Design review: a nanobody against the DUF951 domain-containing protein

One aspartate stands out at this site: it is the only acidic residue in a patch made mostly of greasy side chains, with lysines and a histidine-proline-cysteine turn around it. The patch belongs to the DUF951 domain-containing protein from the Terrabacteria group, and the binder is a nanobody, a single antibody domain that makes contact largely through three loops (CDR1, CDR2 and CDR3). Structures and outcomes alike were computed, not measured: every verdict on binding below is a prediction that rests on how well a modeled interface scored. Each candidate was built from the best design so far and judged against it.

Target sequence: MISNDEYQLDSIVEMKKAHPCLSKSKQFKVVRLGADIKIKCLGCGNIIMLERNDFNSKVKKILKK
Starting nanobody: EVQLQASGGGLVQAGGSLRLSCAASRSLSDFNILGWYRQAPGKQRELVASINSSGITEYPDSVKGRFAISRDNAENTVYLQMNSLKPEDTAVYYCNTMDRRFNMFWGQGTQVTVSS

Residues are numbered sequentially along each chain, not by an antibody scheme. The aspartate is target Asp54, on a helix with Lys58. The greasy patch includes target Met15, Phe28, Ile48 and Leu50, while His19, Pro20 and Cys21 form part of a neighboring loop.

1. Here Ser53 to Asn and Tyr59 to Ile in CDR2 were examined together with Met104 to Phe in CDR3. Ser53 had no lasting contact with the target, Tyr59 only grazed target Leu22, and Met104 packed against target Pro20. Predicted binding was enhanced by a large margin, and all three changes were carried forward. Asn53 now hydrogen-bonded target Asn46, Ile59 still only grazed Leu22, and Phe104 reached Lys17 as well as Pro20. Elsewhere, binder Tyr37 gained a hydrogen bond to the backbone of Pro20, and binder Arg101 a salt bridge with target Glu51. Phenylalanine's broader surface may have helped, but the three changes cannot be separated.

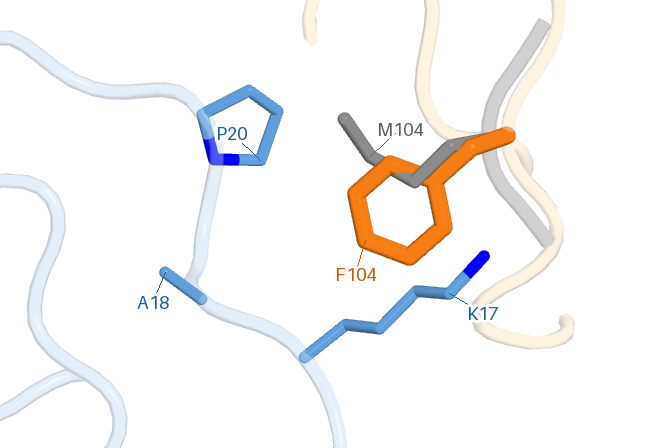
Met104 to Phe beside target Lys17, Ala18 and Pro20, with the old side chain in gray, the new one in orange and the target's residues in blue. In every panel, a dashed line is a polar contact in that particular model; only those that persist from model to model count as bonds in the text.

2. What was modeled in this candidate was Ile33 to Leu in CDR1, with Met98 to Ile and Asn103 to Val in CDR3. Ile33 had packed on target His19, Pro20 and Cys21, Met98 on His19, Pro20 and Ile48, and Asn103 had hydrogen-bonded target Lys58. The set appeared to impair predicted binding severely, so the best design so far stood. The model gave no reliable placement, so no new contacts can be read. One likely factor is that valine's side chain cannot replace the hydrogen bond to Lys58.

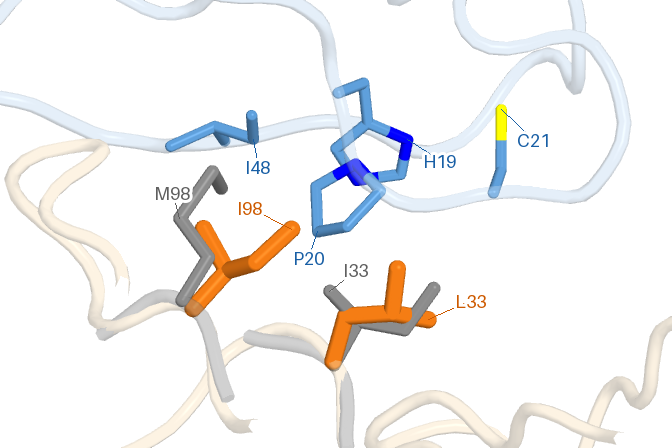
Ile33 to Leu and Met98 to Ile, laid onto the earlier design's pose, near target His19, Pro20, Cys21 and Ile48.

3. Asn32 to Asp in CDR1, with Phe102 to Tyr and Asn103 to Leu in CDR3, was evaluated for its effect on binding. Asn32 had hydrogen-bonded target His19 and Asn46 and packed on Ile48. Phe102 had packed on target Met15, Lys17, Phe28, Ile48 and Lys58, and Asn103 had hydrogen-bonded Lys58. The predicted call was strongly unfavorable, and nothing was kept. The pose was too uncertain to show what the new residues touched. Tyrosine's added hydroxyl may sit poorly among greasy target residues, though any of the three could be to blame.

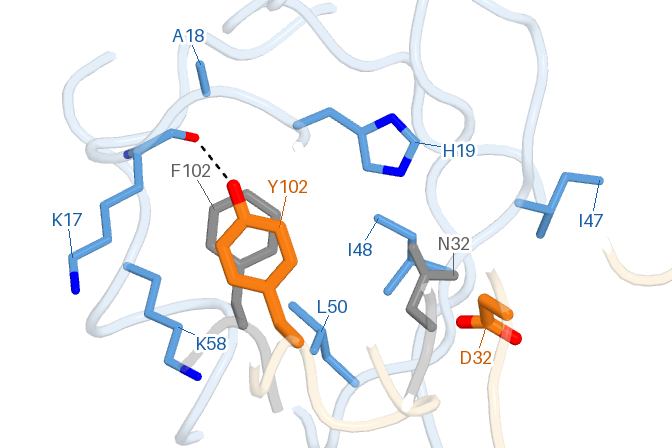
Asn32 to Asp and Phe102 to Tyr near target Lys17, Ala18, His19, Ile47, Ile48, Leu50 and Lys58.

4. This candidate combined Asn52 to Gly and Glu58 to Tyr in CDR2 with Asn96 to Asp in CDR3. Asn52 had packed on target Asn46. The side chain of Glu58 had hydrogen-bonded the backbone of target Leu22 and packed on that residue, while Asn96 had only skimmed Pro20. With these changes introduced, the predicted verdict for binding was a large impairment, and the earlier design was retained. No trustworthy arrangement emerged from the model. Glycine has no side chain to pack on Asn46, which may be part of the loss, but the blame cannot be divided.

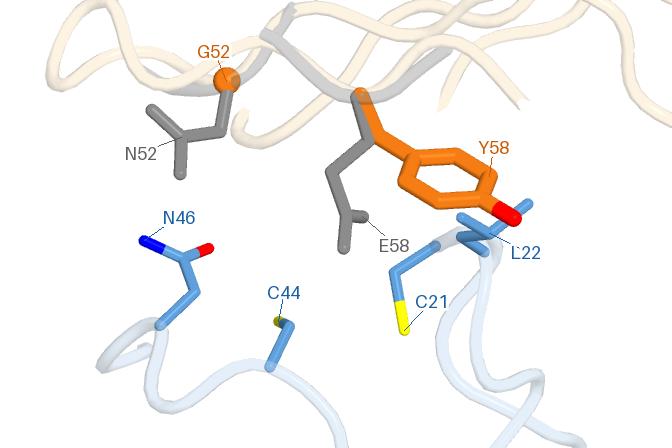
Asn52 to Gly and Glu58 to Tyr, laid onto the earlier design's pose, near target Cys21, Leu22, Cys44 and Asn46.

5. Here Asn53 to Tyr in CDR2 was examined with Arg101 to Tyr and Phe102 to Asn in CDR3. Asn53 had hydrogen-bonded target Asn46. Arg101 had formed salt bridges with target Glu51 and Asp54, and its backbone had hydrogen-bonded Lys58. Phe102 had covered Met15, Lys17, Phe28, Ile48 and Lys58. Predicted binding was greatly diminished, and the changes were dropped. The new contacts could not be modeled with confidence. Asparagine is smaller and more polar than phenylalanine, a probable handicap in a greasy patch, but this set does not isolate it.

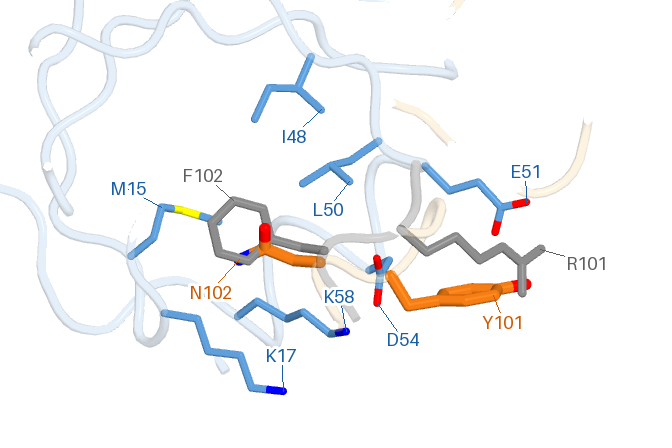
Arg101 to Tyr and Phe102 to Asn near target Met15, Lys17, Ile48, Leu50, Glu51, Asp54 and Lys58.

6. What was modeled in this case was a lone change in CDR2, Glu58 to Ala. The side chain of Glu58 had hydrogen-bonded the backbone of target Leu22 and packed on the same residue. The change appeared to impair predicted binding severely, and glutamate was kept. Ala58 held no lasting contact with the target; binder Ile33 also lost its packing on Cys21, and binder Asn52 its packing on Asn46. Alanine has no polar group in its side chain to replace the hydrogen bond, which probably explains much of the loss.

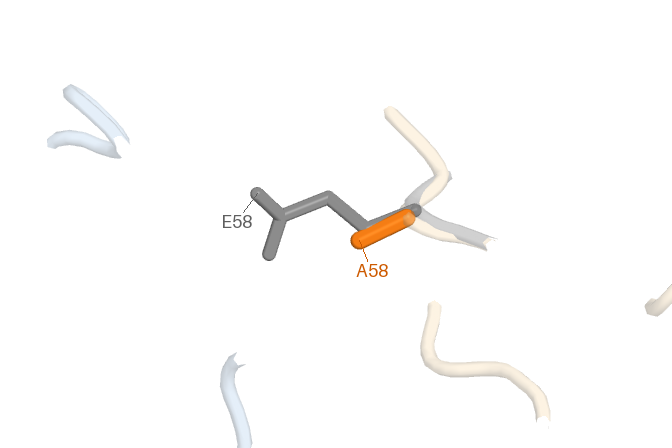
Glu58 to Ala, with the old binder laid onto the new pose and no target residue close enough to be drawn.

7. Phe102 to Ser, in CDR3, was evaluated by itself for its effect on binding. Phe102 had packed across target Met15, Lys17, Phe28, Ile48 and Lys58. The predicted call was strongly unfavorable, and phenylalanine stayed. The model could not place the altered binder convincingly, so serine's own contacts are unknown. Serine is small and polar, and it likely cannot cover the greasy surface that the aromatic ring had covered.

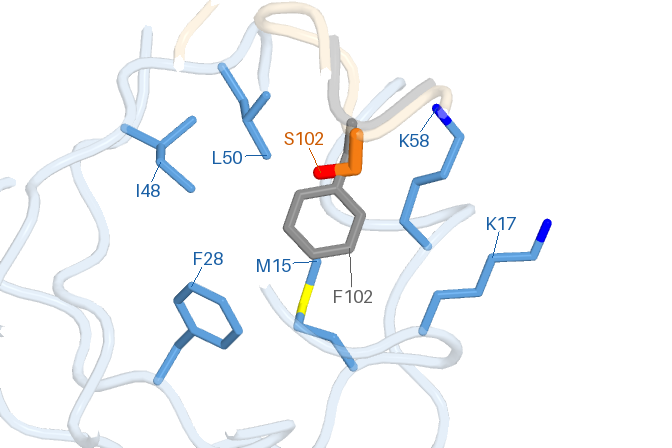
Phe102 to Ser, laid onto the earlier design's pose, near target Met15, Lys17, Phe28, Ile48, Leu50 and Lys58.

8. Another single change followed in CDR3, Asn96 to Ser, at a residue that had only lightly met target Pro20. With it introduced, the predicted verdict for binding was a plain impairment, and asparagine was retained. Ser96 kept no lasting contact. Binder Tyr37 lost its hydrogen bond to the backbone of Pro20, and binder Arg101 its salt bridge with Glu51. Those distant losses may matter more than the slight direct one, but the contacts do not show how this position caused them.

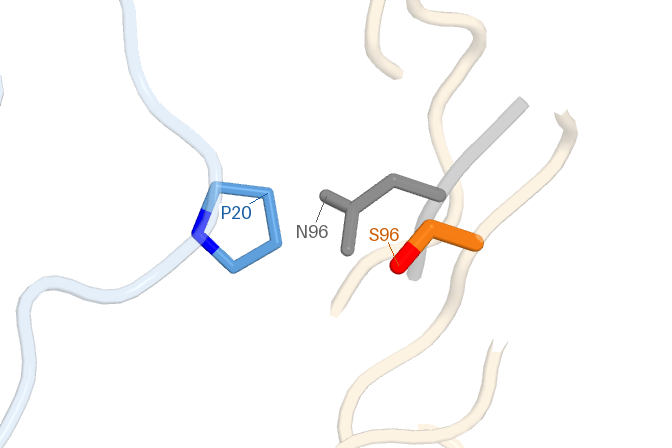
Asn96 to Ser near target Pro20.

9. Here Glu58 to Asn in CDR2 was examined with Arg100 to Leu and Phe102 to Ile in CDR3. Glu58 had hydrogen-bonded the backbone of target Leu22 and packed on it, Arg100 had brushed Ile48, Met49 and Leu50, and Phe102 had packed on Met15, Lys17, Phe28, Ile48 and Lys58. Predicted binding was greatly diminished, and none of the set was adopted. The resulting pose was not dependable. Isoleucine is greasy but smaller than phenylalanine and has no ring, so it may cover less of the patch; the other two changes could also have contributed.

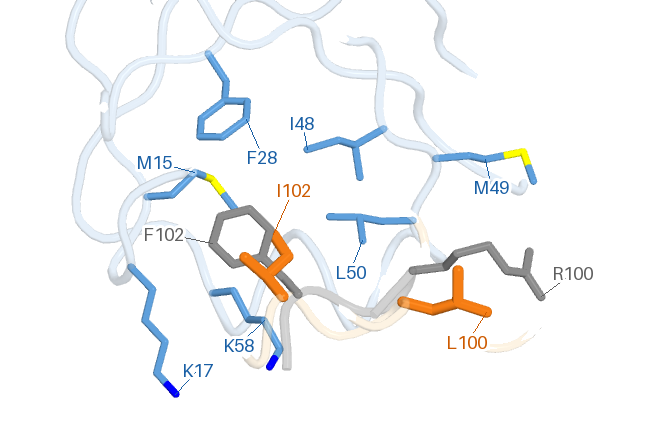
Arg100 to Leu and Phe102 to Ile near target Met15, Lys17, Phe28, Ile48, Met49, Leu50 and Lys58.

10. What was modeled next was Asn32 to Val and Ile33 to His in CDR1 with Asn52 to His in CDR2. Asn32 had hydrogen-bonded target His19 and Asn46 and packed on Ile48, Ile33 had packed on His19, Pro20 and Cys21, and Asn52 had packed on Asn46. Together they appeared to impair predicted binding severely, and the best design so far was unchanged. The model offered no firm view of the new contacts. Valine's side chain cannot form the hydrogen bonds that Asn32 had made, a plausible part of the cost.

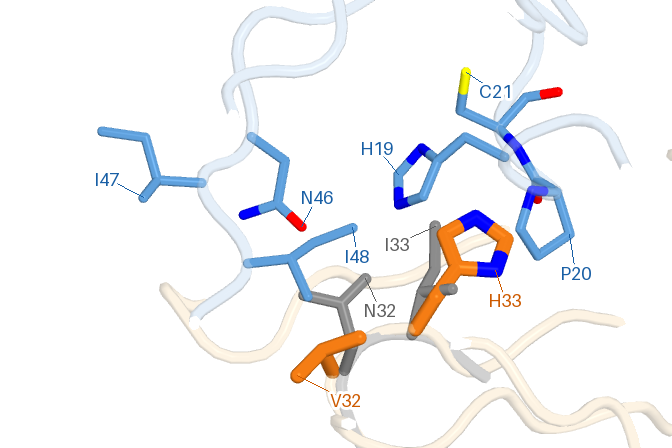
Asn32 to Val and Ile33 to His, laid onto the earlier design's pose, near target His19, Pro20, Cys21, Asn46, Ile47 and Ile48.

11. Asn53 to Arg and Glu58 to Leu in CDR2, with Met98 to Phe in CDR3, was evaluated as a set. Asn53 had hydrogen-bonded target Asn46, Glu58 had hydrogen-bonded the backbone of Leu22 and packed on it, and Met98 had packed on His19, Pro20 and Ile48. The predicted call was strongly unfavorable, and all three were set aside. Where the new side chains would sit remained unclear. Leucine can pack but cannot replace glutamate's hydrogen bond, which probably hurt, although the set leaves each share unknown.

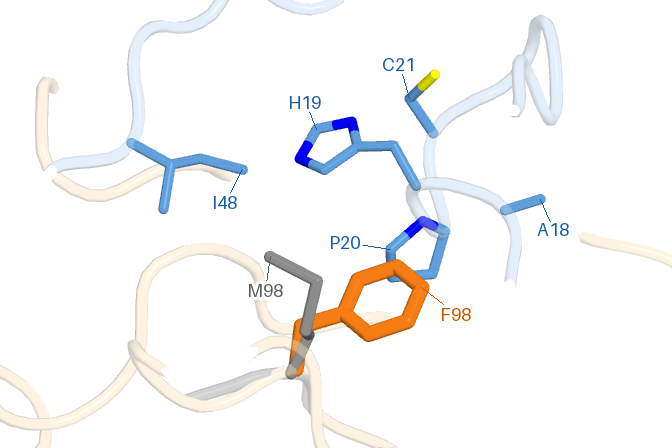
Met98 to Phe, laid onto the earlier design's pose, near target Ala18, His19, Pro20, Cys21 and Ile48.

12. Arg100 to Phe was a single change in CDR3, where Arg100 had made only light contact with target Ile48, Met49 and Leu50. With it introduced, the predicted verdict for binding was a large improvement, and Phe100 was carried forward. Phe100 touched the same three residues just as lightly, while neighboring Phe102 gained packing on Ile39 and lost it on Lys17. A greasy aromatic side chain probably suits these apolar neighbors better than a charged one, though the contacts alone do not account for so large a gain.

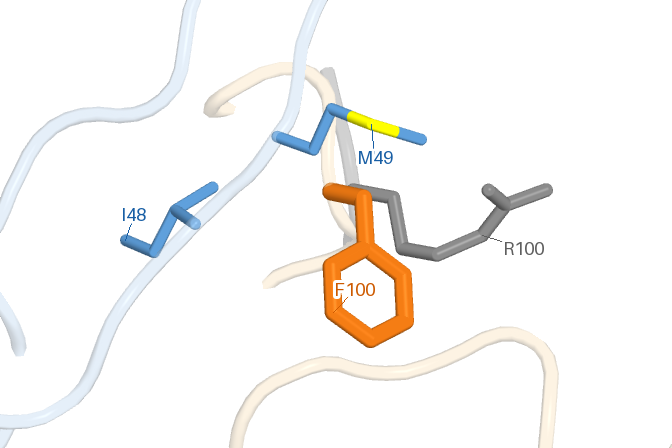
Arg100 to Phe near target Ile48 and Met49.

13. Here Ser54 to Leu and Ile59 to Leu in CDR2 were examined with Phe100 to Val in CDR3. Ser54 had grazed target Asn46, Ile59 had grazed Leu22, and Phe100 had lightly met Ile48, Met49 and Leu50. Predicted binding was plainly diminished, and the changes were not kept. All three new residues touched the same target residues as before, but binder Phe102 lost Ile39 and regained Lys17. Valine is smaller than phenylalanine and lacks its ring, which may have mattered, but the set does not isolate it.

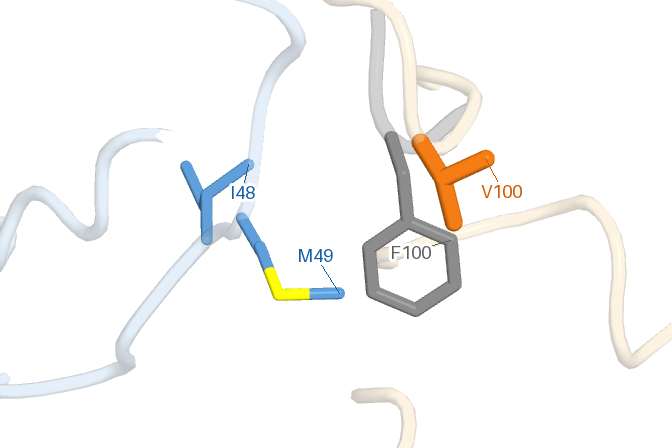
Phe100 to Val near target Ile48 and Met49.

14. What was modeled here was Phe100 to Gln alone, in place of a ring that had lightly touched target Ile48, Met49 and Leu50. It appeared to impair predicted binding plainly, and phenylalanine remained. Gln100 brushed the same three residues, while binder Phe102 again lost its packing on Ile39. A polar side chain is probably a poorer match for this apolar surface.

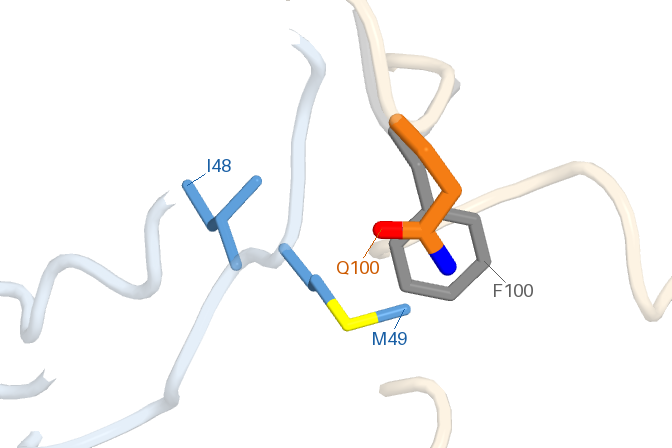
Phe100 to Gln near target Ile48 and Met49.

15. Ile56 to Arg, in CDR2, was evaluated at a position with no lasting contact with the target. The predicted call was neutral, and the change was not carried forward. Arg56 just reached target Cys44. So slight a contact probably added too little to shift the prediction.

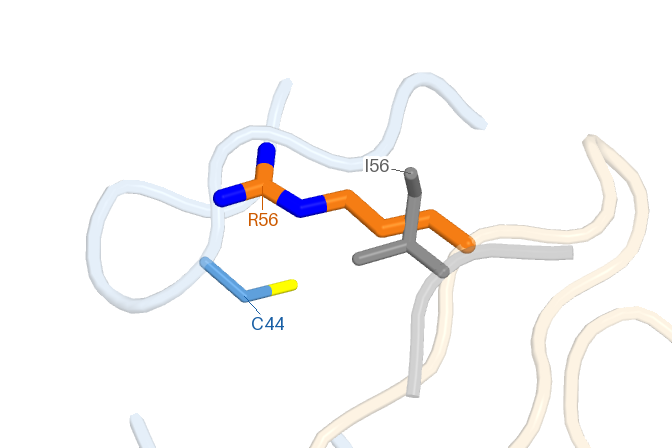
Ile56 to Arg near target Cys44.

16. Phe104 to Leu, in CDR3, replaced a ring that had packed on target Lys17 and Pro20. With it introduced, the predicted verdict for binding was a plain impairment, and Phe104 was retained. Leu104 still packed on both residues, so the contacts do not explain the loss; leucine's smaller, ringless side chain is a possible reason.

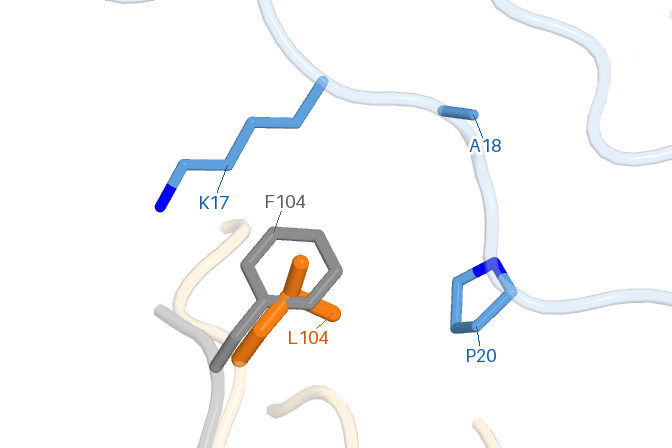
Phe104 to Leu near target Lys17, Ala18 and Pro20.

17. Here Asn52 to Asp and Asn53 to Ser in CDR2 were examined with Phe100 to Arg in CDR3. Asn52 had packed on target Asn46, Asn53 had hydrogen-bonded that same residue, and Phe100 had lightly met Ile48, Met49 and Leu50. Predicted binding was greatly diminished, and the set was dropped. Asp52 only grazed Asn46, Ser53 held nothing, and Arg100 lost touch with Ile48. Binder Leu47 gained Cys21 as binder Ile33 lost it, and binder Phe102 exchanged Ile39 for Lys17. Putting a charge back beside the greasy patch probably hurt, but the CDR2 changes may share the blame.

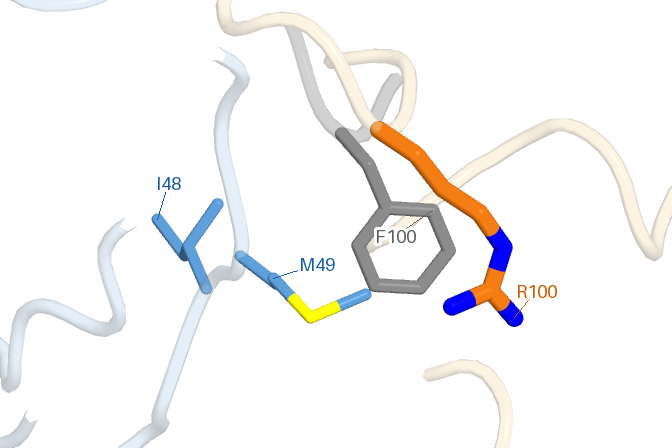
Phe100 to Arg near target Ile48 and Met49.

18. What was modeled in this candidate was Ser54 to Asp and Ile56 to Arg in CDR2 with Arg101 to Ser in CDR3. Ser54 had grazed target Asn46, and Ile56 had made no lasting contact. Arg101 had formed salt bridges with Glu51 and Asp54, and its backbone had hydrogen-bonded Lys58. The set appeared to enhance predicted binding plainly, and it was carried forward. Asp54 of the binder still grazed Asn46, and the side chain of Arg56 now hydrogen-bonded the backbone of Cys44. Ser101 hydrogen-bonded target Asp54 and kept the backbone bond to Lys58, though binder Phe102 lost its packing on Lys58. The new bond from Arg56 may have helped, but the gain belongs to the set.

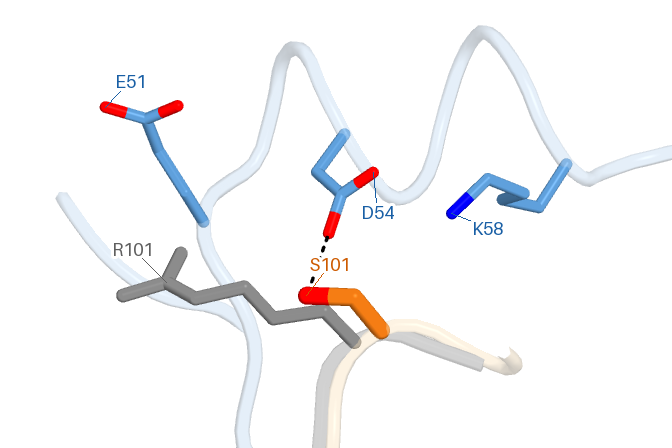
Arg101 to Ser near target Glu51, Asp54 and Lys58.

This last candidate was the best overall, with predicted binding far better than that of the starting nanobody.

Final nanobody: EVQLQASGGGLVQAGGSLRLSCAASRSLSDFNILGWYRQAPGKQRELVASINNDGRTEIPDSVKGRFAISRDNAENTVYLQMNSLKPEDTAVYYCNTMDFSFNFFWGQGTQVTVSS

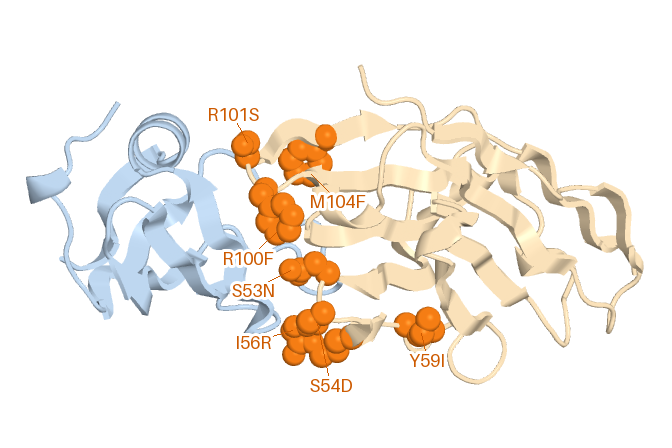
The whole final complex, with the target in pale blue, the binder in pale orange and the side chains that differ from the start as orange spheres.

The predictions favor a binder that meets this target's greasy patch with aromatic side chains. Binder Phe102 is the center of that contact, packing in the final model on target Met15, Phe28, Ile39, Ile48 and Leu50. Serine alone was predicted to be very damaging there, and the sets carrying tyrosine, asparagine or isoleucine also fared badly. Position 100 favors phenylalanine over arginine or glutamine, each compared directly; valine and leucine were tried only in losing sets. Position 104 favors phenylalanine over leucine, while its advantage over the original methionine was never isolated.

Around the patch, the predictions favor precise polar contacts. Glu58 should stay, because its side chain holds the backbone of target Leu22 and its loss to alanine alone was costly. Asn96 is also worth keeping, though its contacts do not fully say why. Asn32, Asn52 and Asn53 gather around target Asn46, and replacing them coincided with losses, but always alongside other changes. The same doubt applies to the greasy contacts of Ile33 and Met98 near target Pro20.

Near target Asp54, a salt bridge seems dispensable: serine at position 101 was part of the best set, while tyrosine there belonged to a poor one. Arginine at position 56 was neutral alone and may help only in the right company. What to avoid is clearest at the patch itself, where small or polar replacements for Phe102, and charged or polar ones at position 100, are predicted to weaken binding.